Biochemist: The target is dihydroneopterin aldolase from Methanonatronarchaeia.

Target sequence: MNSKIEDSGLFSGNVGDGERCCFELGISLATVFHQFVGTPVGLDSVSEVEKAIETSVCEQPFVIDVKIEISRDEWDGYSSLKPEEINAWVTVSYNDVTVYGRLSFVEELDYPLMWIEEKEVK

Starting binder: MDYDEFIKIIRKRLKALAKFNPDLTEDDIEDYVYVYFGALQIFSGEGDEEILEIFNEFFDEILKSL

A model of the two together, with the target as the first chain:
């Protein structure tokens, strides 16, 4: 990927490295949903689908690690991946900032939530 | 998507986050604005309206439960 895109002024003004890192995290977490919700998944294929998501998202700029876990109470054959079944751990690094983000369904909220577990500045 | 719709969606998502983690600082909130701004860049593409409706419906249902 050409680093000139990062220098193009897309984030003109007072956007810090932490904020840029958080923006890239949001892109990566949303990509998990955007590309893969609705994908047919069964017990025999779930591991391959998890790896496919991990590989695809990890190719995005600044993403250094991705873990995906698809959780389903009953594997009743083969059905479309739902938002509440996806668990994601995504690590993004921009300059000296590293952000560890999560995407998971939070039962108390009845909501698939994206959040920051940890932010490190070196 | 126009900025008014974007801001409404961001506000709804921050409200859900605040219930999940009520100890958020102002710096945390700014970080989350950027997270959700990035996420909405993906969801606001043409053809993604269905996924955005799913997020909005879950968020709206939580609000109604209050």
């Amino acid at each position: 990927m050409n680093s000139k895109i990062e220098d193009s002024g897309l984030f003109s003004g007072n956007v810090g490295d932490g904020e840029r890192c958080c923006f890239e995290l949001g892109i990566s977490l949303a990509t998990v949903f955007h590309q893969f919700v609705g994908t047919p998944v069964g017990l025999d294929s779930v591991s391959e689908v998890e790896k496919a998501i991990e590989t695809s998202v990890c190719e995005q700029p600044f993403v250094i690690d991705v873990k995906i876990e698809i959780s389903r109470d009953e594997w009743d054959g083969y059905s479309s991946l739902k938002p509440e079944e996806i668990n994601a751990w995504v690590t993004v690094s921009y300059n000296d900032v590293t952000v560890y983000g999560r995407l998971s369904f939070v039962e108390e909220l009845d909501y698939p939530l994206m959040w920051i577990e940890e932010k490190e500045v070196k | 998507m126009d900025y008014d719709e974007f801001i409404k969606i961001i506000r709804k998502r921050l409200k859900a986050l605040a219930k999940f983690n009520p100890d958020l600082t102002e710096d945390d909130i700014e970080d989350y604005v950027y997270v959700y701004f990035g996420a909405l860049q993906i969801f606001s593409g043409e053809g993604d309206e269905e996924i955005l409706e799913i997020f909005n419906e879950f968020f709206d249902e939580i609000l109604k439960s209050l």

Structural biologist: Every structure and binding outcome here comes from computation, and none has been measured.

Biochemist: The first candidate carries F20P and D48N in the binder. Is the predicted effect beneficial, detrimental or neutral?

Structural biologist: Detrimental, so the starting design remains the parent. F20, in binder helix 1, lies against the target's V106, L113 and W115. Proline loses those contacts, the binder shifts, and its A16 and K19 leave the target's Y111 and L109. Position 48, in helix 3, makes no lasting contact either way. Proline's tendency to disrupt helices makes it the likelier cause.

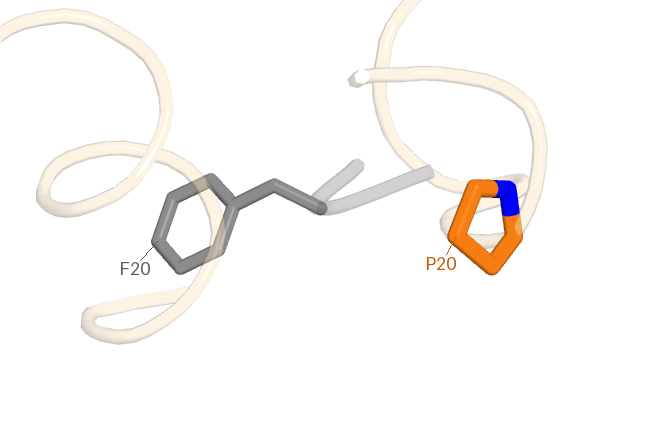
F20P, with the old binder laid onto the new pose and no target residue near enough to draw; close-ups show old side chains in gray, new ones in orange and target residues in blue. Each close-up shows one of several predicted models, with close polar atoms joined by dashes; some don't hold up in repeat predictions, and the text doesn't count them.

Biochemist: If the binder carries N21F and Q41V, does predicted binding get stronger?

Structural biologist: Yes, and this becomes the parent. The binder's loop residue N21 has no steady partner, whereas phenylalanine reaches the target's W115. In helix 2, valine keeps glutamine's contact with the target's F23. The pose shifts, bringing binder L52 to that same ring. Both substitutions put nonpolar groups beside aromatics, so either could contribute.

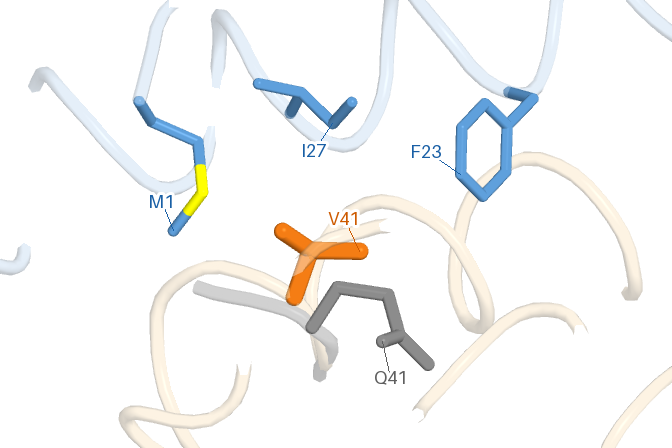
Q41V with target residues M1, F23 and I27.

Biochemist: Do Y32L and F43D, both in helix 2, damage predicted binding?

Structural biologist: They don't; it is stable, and the parent stays. Leucine keeps tyrosine's contacts with the target's W115 and I116 but cannot hydrogen-bond to the I116 backbone. Aspartate gives up phenylalanine's contacts with the target's A30, F33 and M114, while hydrogen-bonding to H34 and Y111. Gains and losses may cancel.

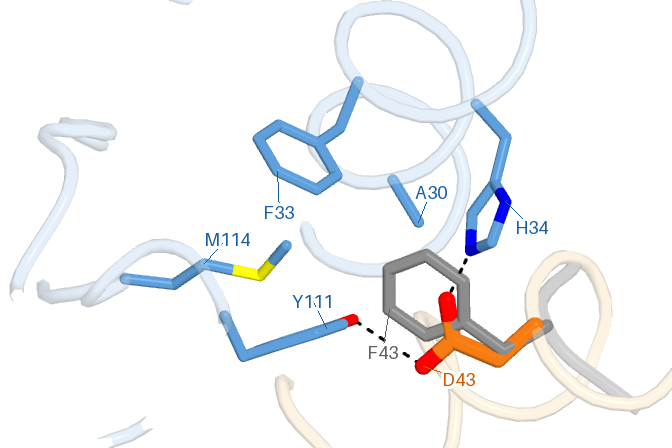
F43D with target residues A30, F33, H34, Y111 and M114.

Biochemist: Tell me if I42V with D48S compromises binding.

Structural biologist: No, predicted binding is intact, and we keep the parent. Valine, one carbon smaller, meets the same target residues from helix 2: I27, A30 and H34. Serine rests against the target's I5, which aspartate only grazes, while binder L52 loses the target's F23.

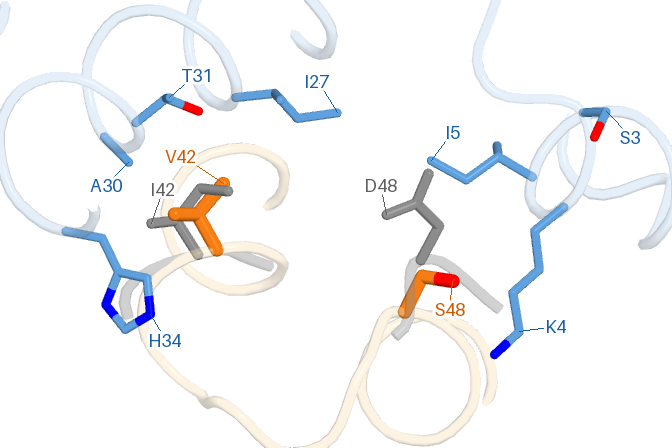
I42V and D48S with target residues including I5, I27, A30 and H34.

Biochemist: How would you label F43H with N56Y?

Structural biologist: Neutral in the prediction, so neither is kept. Histidine only brushes the target's H34, giving up phenylalanine's broad nonpolar contact. In helix 3, tyrosine preserves asparagine's hydrogen bond to the target's L10 backbone and adds contact with L10 and V15, which may compensate.

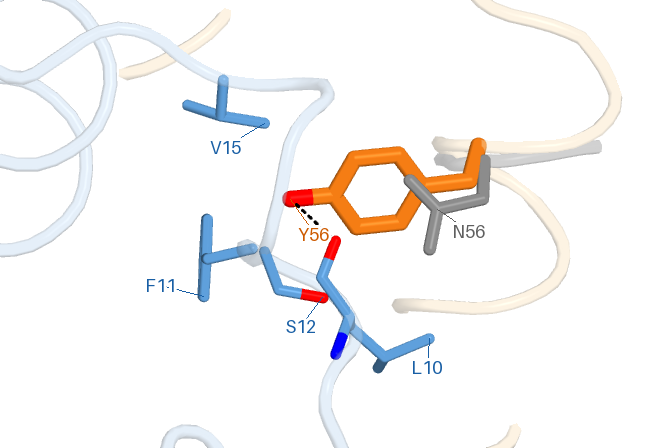
N56Y with target residues L10, F11, S12 and V15.

Biochemist: Would Y32N with F43E strengthen binding?

Structural biologist: Yes, it is predicted to, and this is the new parent. Asparagine loses tyrosine's contact with the target's W115 but keeps the hydrogen bond to the I116 backbone. Glutamate leaves the target's A30, F33 and M114, stays beside H34 and hydrogen-bonds to Y111. A like-charge encounter between binder E30 and target E19 also disappears. Aspartate at 43 bonds to Y111 too, without an overall gain, so that bond alone is an unlikely explanation.

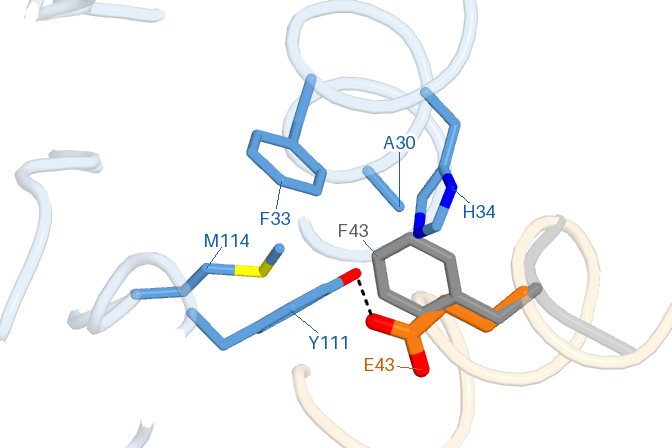
F43E with target residues A30, F33, H34, Y111 and M114.

Biochemist: Assess whether F37D with L52G damages binding.

Structural biologist: It does; predicted binding suffers badly, and the parent stays. There, F37 in helix 2 touches the target's F23, and L52 in helix 3 covers L10, F11 and F23. The candidate cannot be placed reliably, so its contacts are unknown. Putting a charge by this greasy patch and removing the leucine side chain could each be costly.

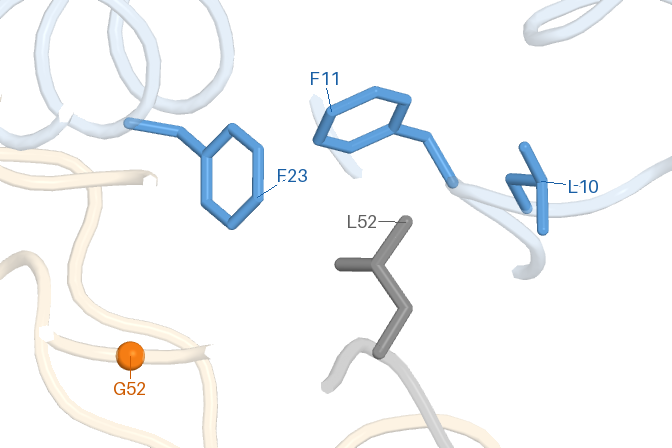
L52G, laid onto the parent's pose, with target residues L10, F11 and F23.

Biochemist: Do F20V and Y34F compromise predicted binding?

Structural biologist: No, it holds level, and the parent is unchanged. Unlike proline, valine at 20 still reaches the target's V106 and L113. In helix 2, phenylalanine keeps tyrosine's contacts with the target's E19 and C22 and adds V15, so the hydroxyl seems dispensable.

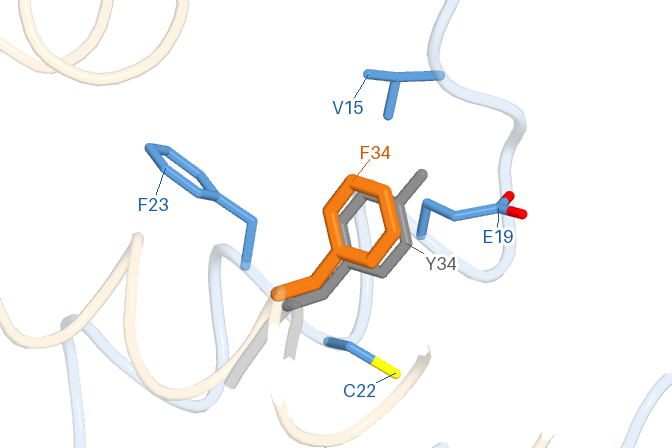
Y34F with target residues V15, E19, C22 and F23.

Biochemist: Which label fits F20V together with I42V?

Structural biologist: Predicted neutral, so they aren't carried forward. Each valine retains the larger residue's target partners: V106 and L113 for position 20, and I27, A30 and H34 for position 42. Both sites appear content with a smaller hydrophobic group.

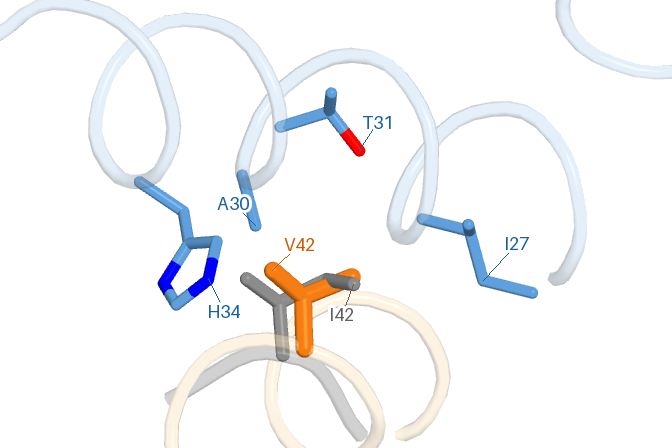
I42V with target residues I27, A30, T31 and H34.

Biochemist: If the binder carries N32Y and G38L, does binding get stronger?

Structural biologist: No, it is predicted to weaken sharply, and the parent stands. No trustworthy binding arrangement emerges. In the parent, N32 bonds to the target's I116 backbone, but tyrosine does so too in earlier designs. That points toward G38, in helix 2, which skims the target's F23, G26 and I27. Leucine probably has no room there, though it isn't tried alone.

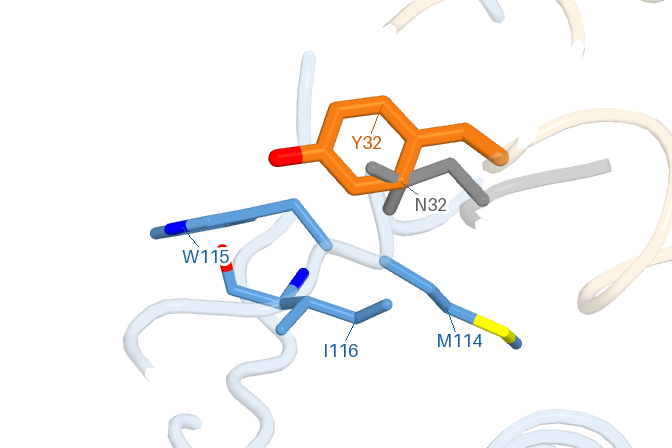
N32Y, laid onto the parent's pose, with target residues M114, W115 and I116.

Biochemist: Do Y36H and D48I harm binding?

Structural biologist: They don't; predicted binding is stable, and neither is adopted. In helix 2, histidine preserves tyrosine's hydrogen bond to the target's M114 backbone but loses the snug fit against that residue. Isoleucine at 48 reaches the target's F23, where aspartate has no steady partner, without a net benefit.

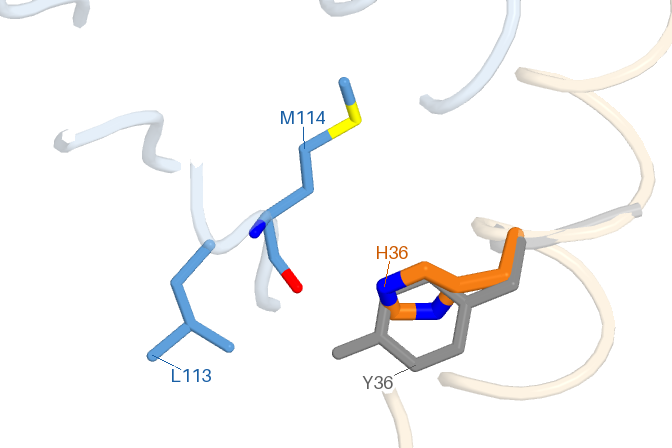
Y36H with target residues L113 and M114.

Biochemist: Tell me if V35G with F55Q compromises binding.

Structural biologist: It doesn't; it strengthens predicted binding, and this becomes the parent. V35, in helix 2, presses against the target's C22, G26 and I116, while glycine only skims C22, F23 and G26. In helix 3, F55 has no steady contact and glutamine just grazes the target's F23. Elsewhere, binder L17 gains the target's W115 and binder I51 gains F23. Removing bulk may let the helices seat better, but neither substitution can take sole credit.

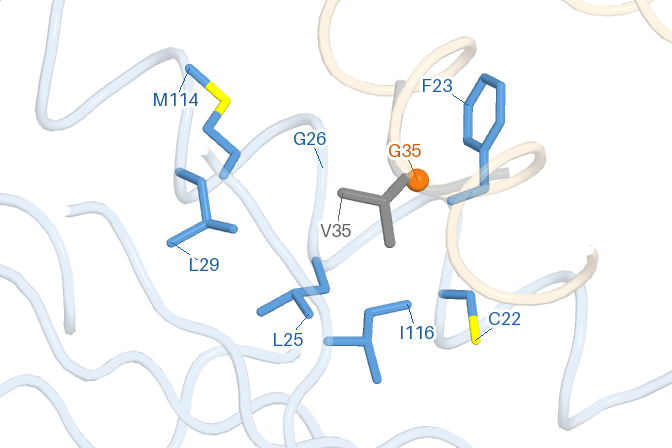
V35G with target residues including C22, F23, G26 and I116.

Biochemist: Is D48M with E49Y, both in helix 3, beneficial, detrimental or neutral?

Structural biologist: Neutral as modelled, so the parent stays. Methionine gains the target's F23, which aspartate doesn't hold, while tyrosine loses glutamate's contact with the target's L10. As with isoleucine, a hydrophobic residue at 48 brings no evident advantage.

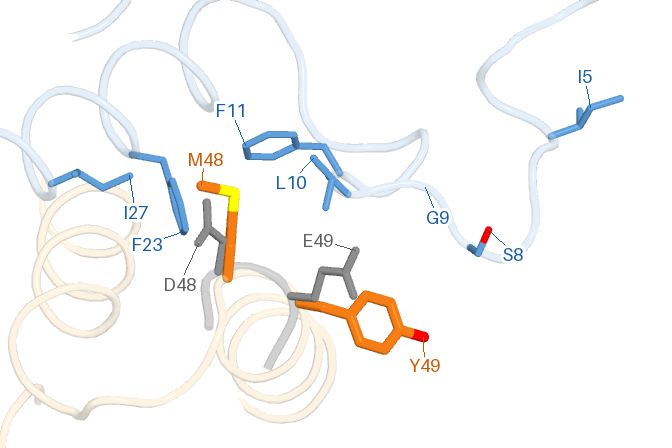
D48M and E49Y with target residues including L10, F11 and F23.

Biochemist: Would Y36A with E43G make binding stronger?

Structural biologist: No, it is expected to stay about the same, and we keep the parent. Alanine loses tyrosine's contact and backbone hydrogen bond with the target's M114. Glutamate now lies against the target's A30 and H34, whereas glycine hardly reaches H34. Binder L17 picks up the target's L113, but the contacts don't really explain why these losses are tolerated.

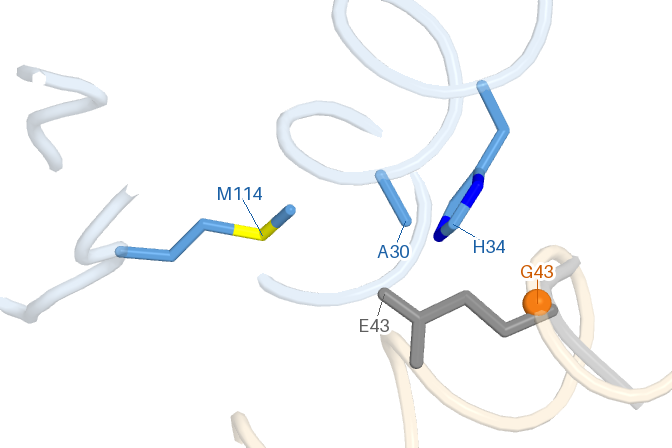
E43G with target residues A30, H34 and M114.

Biochemist: Assess whether F37L with N56F damages binding.

Structural biologist: It does; predicted binding suffers, so both are dropped. Leucine still touches the target's F23, and phenylalanine at 56 meets the target's L10 more fully than asparagine does. However, binder V41, E49 and I51 lose the target's I27, L10 and F23, respectively. Either change in shape could unsettle the neighboring fit.

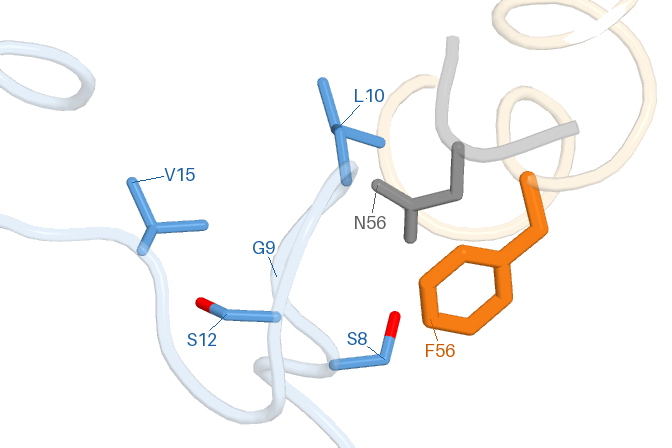
N56F with target residues S8, G9, L10, S12 and V15.

Biochemist: Do S44T and E49Q compromise binding?

Structural biologist: No, predicted binding is intact, and the parent stays. Neither serine nor threonine at 44, in helix 2, engages the target steadily. Glutamine at 49 loosens glutamate's contact with the target's L10, suggesting that neither that contact nor the charge matters much.

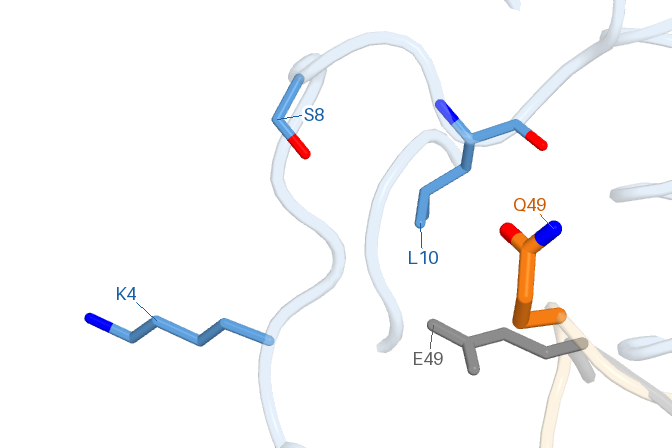
E49Q with target residues K4, S8 and L10.

Biochemist: Which design comes out best overall?

Structural biologist: The current parent, carrying N21F, Y32N, V35G, Q41V, F43E and F55Q. Its interface is modelled with confidence, and it is predicted to bind far better than the start.

Final binder: MDYDEFIKIIRKRLKALAKFFPDLTEDDIEDNVYGYFGALVIESGEGDEEILEIQNEFFDEILKSL

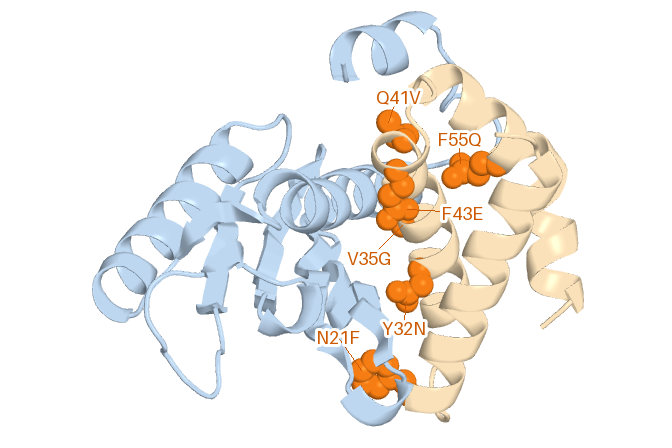
The final complex, with the target pale blue, the binder pale orange and side chains that differ from the start as orange spheres.

Biochemist: What does this target want from a binder?

Structural biologist: The predictions favor hydrophobic coverage of two regions, although paired substitutions leave individual contributions uncertain. Around the target's L10, F11, F23 and I27, they favor the binder's aromatic F37 with aliphatic V41, I42, I51 and L52. Along the target's V106, L113 and W115, they favor nonpolar binder residues at 17, 20 and 21. Valine suffices at 20 and 42.

Between these regions, they favor glycine at binder positions 35 and 38, facing the target helix around G26. Binder N32 supplies a hydrogen bond to the target's I116 backbone, and binder D31 forms a salt bridge with the target's K119, though that bridge is untested. Binder positions 36, 43, 44, 48 and 49 look permissive.

The changes to avoid, going by the predictions, are proline at 20, bulk at 38, a charge at 37 together with a stripped side chain at 52, and F37L paired with N56F.